User: The target is an anti-sigma factor antagonist from a Bacteroidota bacterium.

Target sequence: MSFNPDLNMTYSQEQHGKVLVFRLEGSLMGDTTQQQFKETLLRLLDAGQKNFILDMSAVRNVNSSGLGSLITLFSRTRSAGGEFILAALPANVRNLLHITRLDTVFTIKESVAEALQSVQ

Starting binder: SLEFLRQLYEIFPEPPDEIRAVHVEEAKRRFGGDSEKVARAVRRFDRFWRRKGREIKRRLEEQQ

All structures and binding changes here are computed, not measured in the lab.

The first mutant carries Leu8→Met, His23→Tyr and Glu26→Arg. Leu8 touches target Ile99, His23 hydrogen-bonds to target Arg101's backbone and meets Leu102 and Val105, and Glu26 forms a salt bridge with target Arg78. Do these mutations render the binder less effective?

Advisor: Yes, predicted binding is weaker, so the starting design remains the incumbent. The mutant cannot be placed reliably on the target. Arg26 would turn attraction to Arg78 into repulsion, a plausible cause, though the other mutations may contribute.

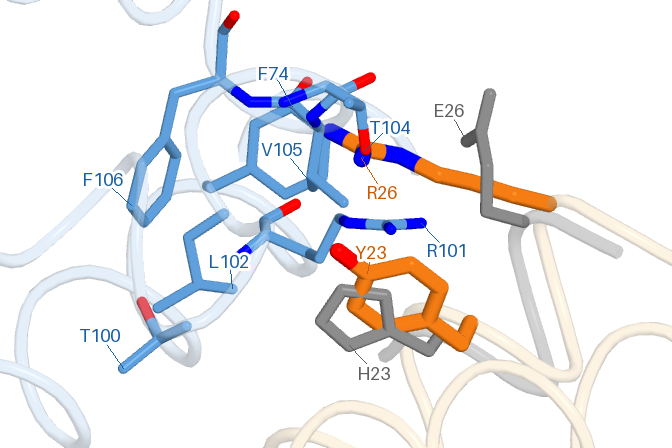
His23→Tyr and Glu26→Arg, overlaid on the earlier pose near target Arg101 and Val105, with old side chains gray, new ones orange and target residues blue. Dashes in these pictures mark polar contacts in a single prediction; the text goes by what most predictions agree on, which may be fewer bonds.

User: Leu8 rests against target Ile99, and Phe48 against target Arg101. With Leu8→Ile and Phe48→Ile, is binding tightened or loosened?

Advisor: Greatly loosened, by the look of the prediction, which yields no dependable arrangement. Isoleucine lacks a flat ring to lay against arginine and suits helices less than leucine, so either mutation could be responsible.

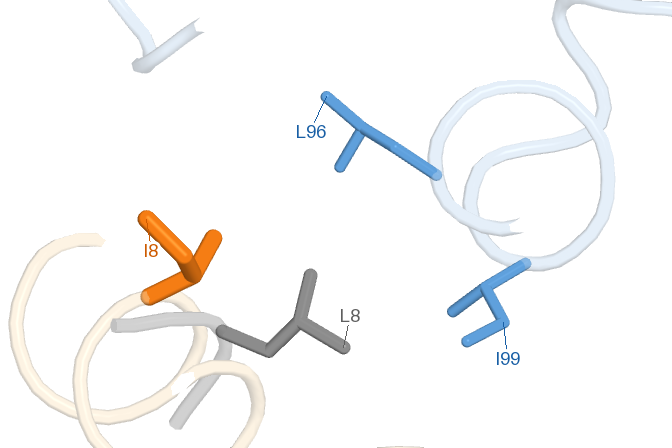
Leu8→Ile, overlaid on the earlier pose beside target Leu96 and Ile99.

User: Val22 contacts target Ile71, Phe74 and Val105, Phe48 meets target Arg101, and Ile56 grazes target Ile99. Would Val22→Leu, Phe48→Leu and Ile56→Val hurt the grip?

Advisor: Yes, they are expected to weaken it severely, and the binder's placement is uncertain. Leu22 may crowd its site, and position 48 again loses its ring, but these effects cannot be separated.

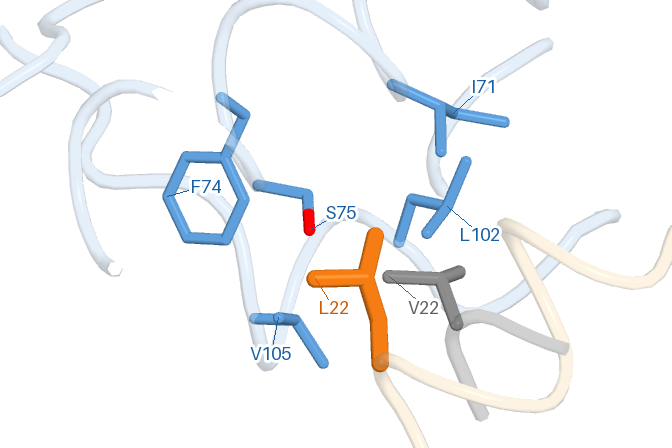
Val22→Leu among target Ile71, Phe74 and Val105.

User: Glu18 only brushes target Gly68, Ile71 and Thr72, Val22 sits against target Ile71, Phe74 and Val105, and the binder's Gln63 has no lasting contact. Would Glu18→Gln, Val22→Ala and Gln63→Ala be expected to raise or lower binding?

Advisor: Raise it, most likely, and this mutant becomes the incumbent. Gln18 lies against target Gly68 and hydrogen-bonds to its backbone and to Thr72. Ala22 keeps only Ile71, and Ala63 stays free. Unlike glutamate, glutamine can donate a hydrogen bond to a backbone carbonyl, and the smaller alanine may let the helix settle closer.

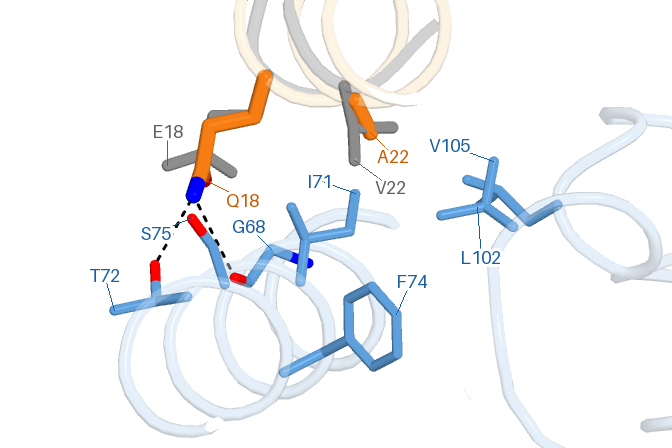
Val22→Ala and Glu18→Gln near target Gly68, Ile71 and Thr72.

User: Neither Glu14 nor Pro15 touches the target consistently. Do Glu14→Gln and Pro15→Asn improve binding?

Advisor: Yes, in the prediction, and both join the incumbent. Asn15 grazes target Ser64, while Gln14 remains unengaged. Binder Phe12 picks up target Thr100, and Ala22 loses Ile71. The new contacts explain little, though removing proline may let the first helix adjust.

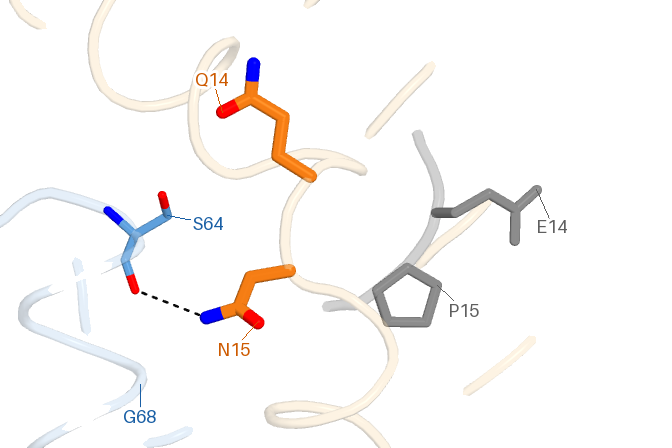
Pro15→Asn and Glu14→Gln near target Ser64 and Gly68, with the old binder overlaid on the new pose.

User: Ile11 nestles against target Ser64 and Leu67, Glu26 pairs with target Arg78 and touches Val105, and Arg30 has no stable partner. Could Ile11→Leu, Glu26→Met and Arg30→Lys give a tighter hold?

Advisor: No, the modelled hold is much looser. Leu11 keeps Ser64 but loses Leu67, Met26 keeps Val105 but forfeits the salt bridge, and Lys30 makes no contact. Both isoleucine's shape and glutamate's charge may matter.

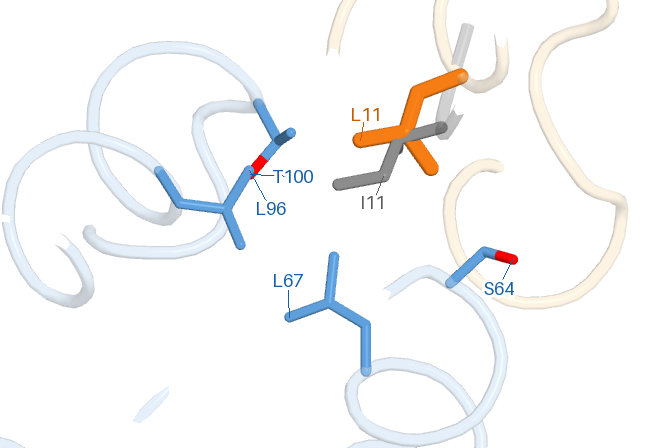
Ile11→Leu beside target Ser64, Leu67 and Leu96.

User: His23 touches target Arg101, Leu102 and Val105, while Glu25 and Glu36 are out of contact. Do His23→Phe, Glu25→Pro and Glu36→Arg make the binder less effective?

Advisor: Yes, far less effective by prediction. Phe23 retains only Val105, and Pro25 and Arg36 engage nothing. Binder Ile19 gains target Ile71 and Glu26 gains Phe74, while Phe12 loses Ile99. Pro25 is the natural suspect, since proline could distort the helix right beside Glu26.

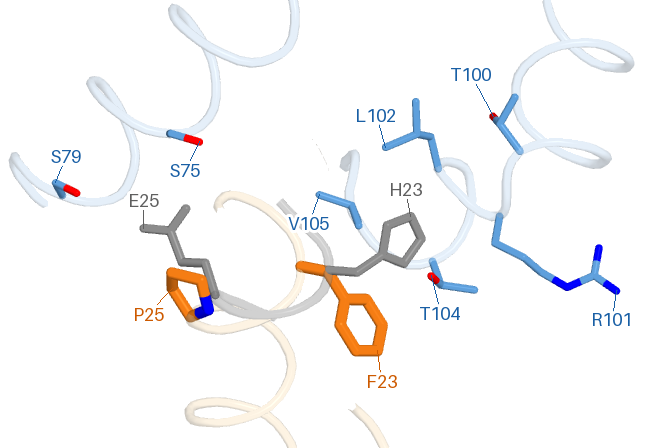
His23→Phe and Glu25→Pro near target Arg101, Leu102 and Val105.

User: Gln7 hydrogen-bonds to target Val62's backbone, whereas Pro16 and the loop residue Gly32 have no regular contact. With Gln7→Thr, Pro16→Gly and Gly32→Asn, does binding tighten or loosen?

Advisor: It tightens greatly in the prediction, making this the incumbent. Thr7 trades the hydrogen bond for contact with target Asn63, while Gly16 and Asn32 stay free. Binder Gln14 and Asn15 now press against target Ser64, with Gln14 hydrogen-bonding to it, although Phe12 leaves Ile99 and Thr100. Replacing proline may let this stretch fit around Ser64, but no mutation is tested alone.

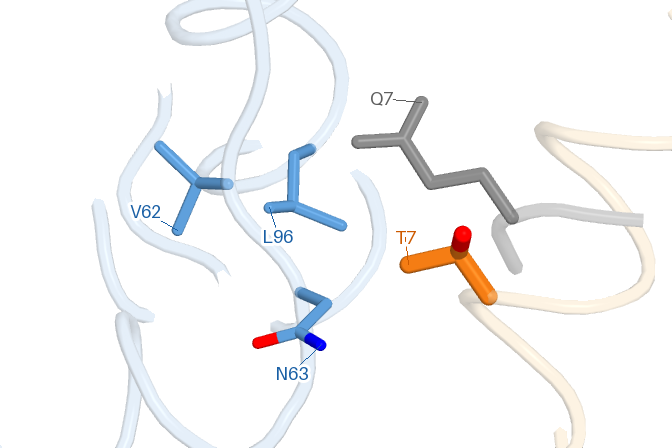
Gln7→Thr beside target Val62, Asn63 and Leu96.

User: Glu36 and Val38, in the second helix, have no persistent target contact. Would Glu36→Arg and Val38→Thr hurt the grip?

Advisor: No, predicted binding holds steady, and the incumbent stays. Neither new side chain engages the target, which probably explains why the added charge and polarity matter so little.

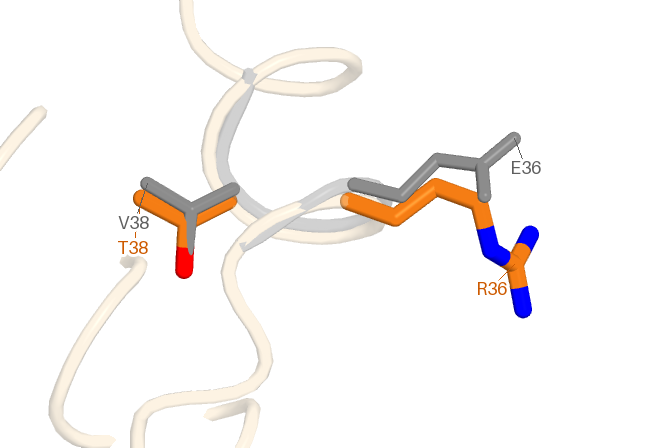
Glu36→Arg and Val38→Thr, with no target residue close enough to draw.

User: His23 hydrogen-bonds to target Arg101's backbone and touches Arg101 and Val105, and Trp49 leans on target Thr100. Against the incumbent, should His23→Phe and Trp49→Phe raise or lower binding?

Advisor: Neither; computed binding is about unchanged, so they are not kept. Phe23 holds Val105 without the hydrogen bond, and Phe49 only skims Thr100. Binder Leu8 gains target Leu96 and Phe12 regains Ile99, perhaps offsetting those losses.

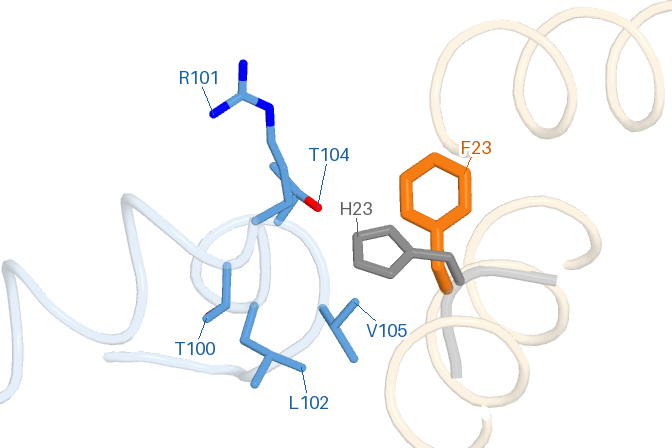
His23→Phe beside target Arg101 and Val105.

User: Lys52 lies against target Ile99, and Lys57 has no settled contact. Do Lys52→Asn and Lys57→Arg improve binding?

Advisor: No, they make predicted binding worse. Asn52 hardly reaches Ile99, and Arg57 touches nothing on the target. Lysine's long hydrocarbon stem can probably cover Ile99 in a way that short, polar asparagine cannot.

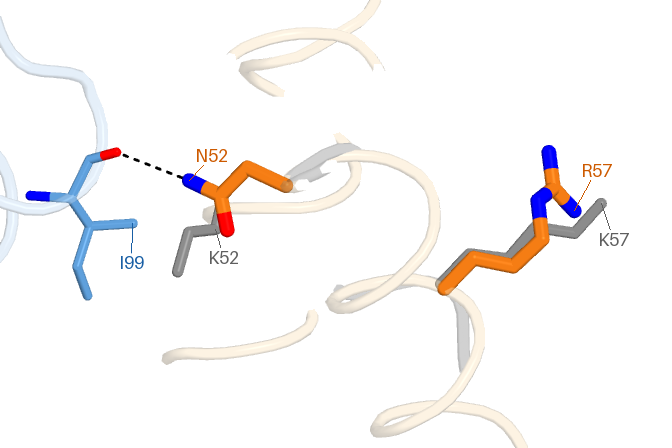
Lys52→Asn and Lys57→Arg, with target Ile99.

User: Ile11 contacts target Ser64, Leu67 and Leu96, Ile19 contacts target Leu102, and Arg29 lies against the like-charged target Arg78. Could Ile11→Thr, Ile19→Leu and Arg29→Glu tighten the hold?

Advisor: No, a far looser hold is predicted, with no trustworthy placement. Glu29 ought to complement Arg78, but any benefit may be outweighed by putting polar threonine against leucines or reshaping position 19.

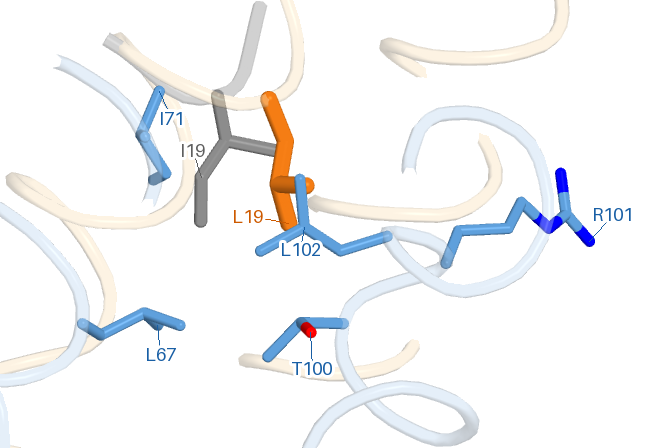
Ile19→Leu, overlaid on the earlier pose near target Leu67, Ile71 and Leu102.

User: Tyr9 is out of contact, His23 meets target Arg101 and Val105, and Trp49 meets target Thr100. Do Tyr9→His, His23→Phe and Trp49→Phe leave the binder less effective?

Advisor: No, it is modelled as about equally effective, and the incumbent stands. His9 stays free, Phe23 keeps Val105, and Phe49 grazes Thr100. Binder Leu8, Phe12 and Glu26 gain target Leu96, Ile99 and Phe74, respectively. This resembles the mutant with only the two phenylalanines, suggesting that histidine at 9 makes little difference.

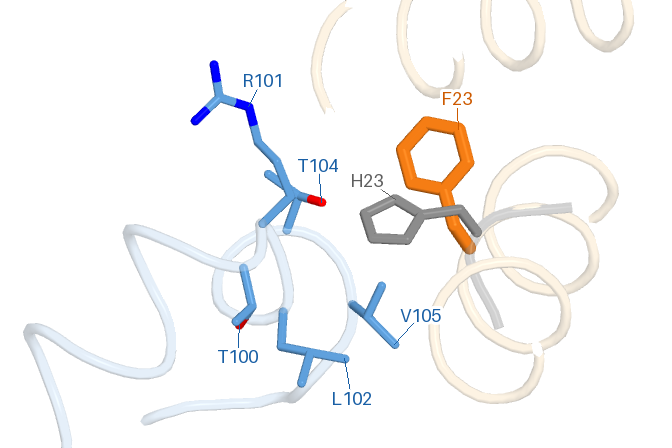
His23→Phe near target Arg101, Leu102 and Val105.

User: His23, Trp49 and Lys52 touch target Arg101 and Val105, Thr100, and Ile99, respectively. With His23→Phe, Trp49→Phe and Lys52→Asn, is binding tightened or loosened?

Advisor: Sharply loosened in the prediction, and the binder's position becomes unreliable. The two phenylalanines were neutral as a pair, so Lys52→Asn makes the difference in this setting. With little contact at Thr100, losing cover over neighboring Ile99 may leave the second helix poorly anchored.

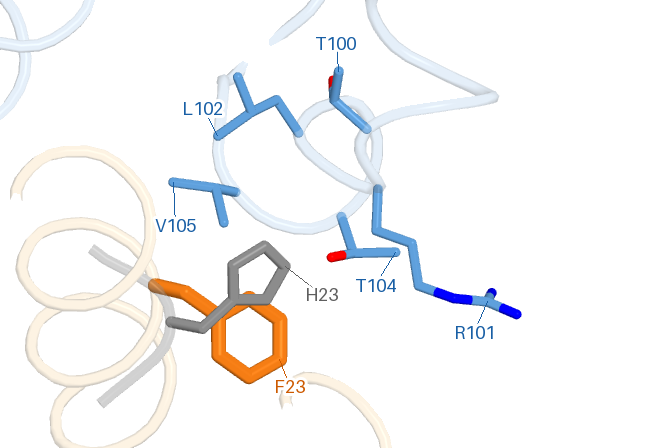
His23→Phe with target Thr100, Arg101 and Val105.

User: Asp17 and Lys57 lack stable contacts, and His23 bonds to target Arg101's backbone and touches Val105. Would Asp17→Pro, His23→Phe and Lys57→Arg hurt the grip?

Advisor: No, the modelled grip stays similar, so the incumbent remains. Pro17 and Arg57 are unengaged and Phe23 keeps Val105, while binder Ile19 gains target Ile71 and Glu26 gains Phe74. Added nonpolar contact may again compensate for the hydrogen bond. Proline seems tolerable here, perhaps because the backbone beside Gly16 can adapt.

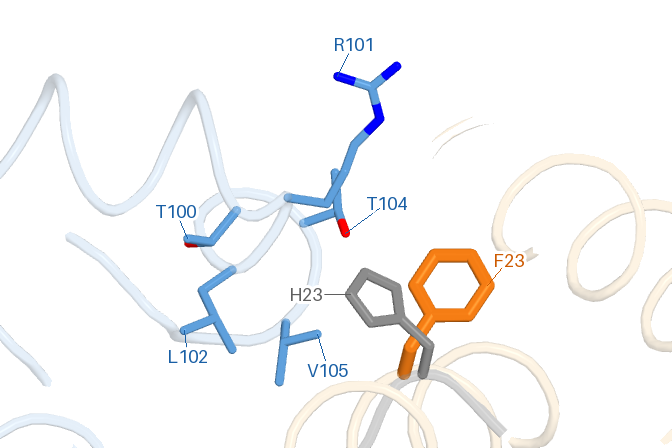
His23→Phe near target Arg101, Thr104 and Val105.

User: Thr7 touches target Asn63, His23 engages target Arg101 and Val105, and Phe48 also rests on Arg101. Would Thr7→Val, His23→Asp and Phe48→His raise or lower binding?

Advisor: Lower it considerably, according to the prediction, which settles on no credible arrangement. Aspartate would put a charge beside nonpolar Val105 and a backbone carbonyl, histidine offers Arg101 a smaller, more polar ring, and valine lacks threonine's hydroxyl. Any of these could contribute.

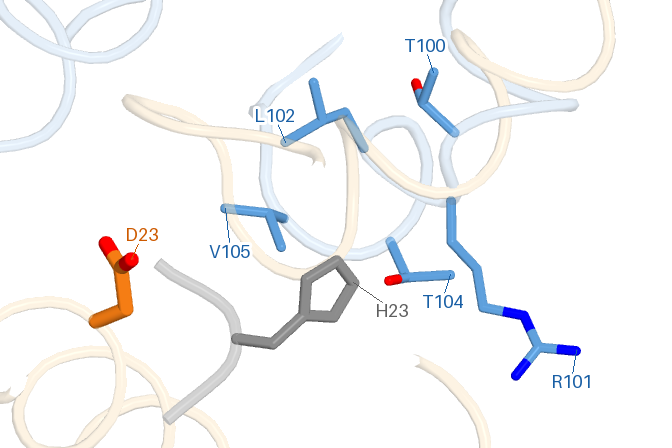
His23→Asp, overlaid on the earlier pose beside target Arg101, Leu102 and Val105.

User: Which design is best overall, and what does this target want from a binder?

Advisor: The best is the incumbent, which carries Gln7→Thr, Glu14→Gln, Pro15→Asn, Pro16→Gly, Glu18→Gln, Val22→Ala, Gly32→Asn and Gln63→Ala. Its complex is modelled with confidence, and its predicted binding is far better than the starting binder's.

Final sequence: SLEFLRTLYEIFPQNGDQIRAAHVEEAKRRFNGDSEKVARAVRRFDRFWRRKGREIKRRLEEAQ

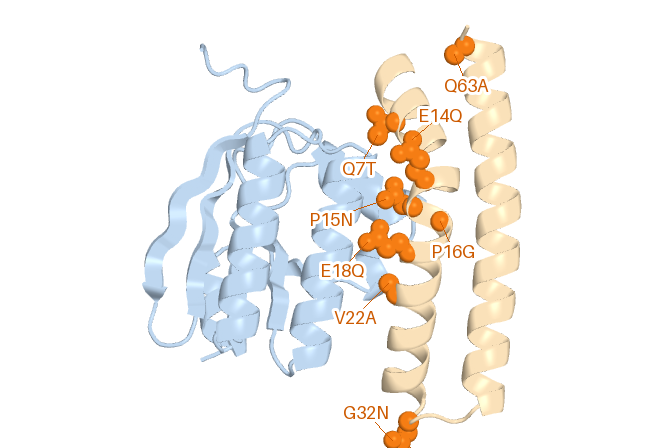
The whole final complex, with the target pale blue, the binder pale orange and side chains that differ from the start as orange spheres.

The predictions favor nonpolar side chains from the first helix, with Phe4, Leu8, Ile11 and Ile19 covering target Leu67, Leu96, Ile99 and Leu102. They also favor neutral polar residues nearby: Thr7 against target Asn63, Gln14 and Asn15 hydrogen-bonding to Ser64, and Gln18 to Gly68 and Thr72. A small residue at 22 and the removal of prolines 15 and 16 accompany the gains.

Farther along, binder Glu26 supplies a negative charge for target Arg78, and Arg30 bonds to target Thr104's backbone. Position 23 accepts histidine or phenylalanine against target Val105. On the second helix, the predictions favor Phe48's ring on target Arg101, an aromatic residue at 49 by Thr100, and Lys52's long stem over Ile99.

The clearest thing to avoid is shortening Lys52 to asparagine. Replacing Leu8, Ile11, Glu26 or Phe48, or introducing Asp23 or Pro25, also accompanies weaker predicted binding, though always alongside other mutations.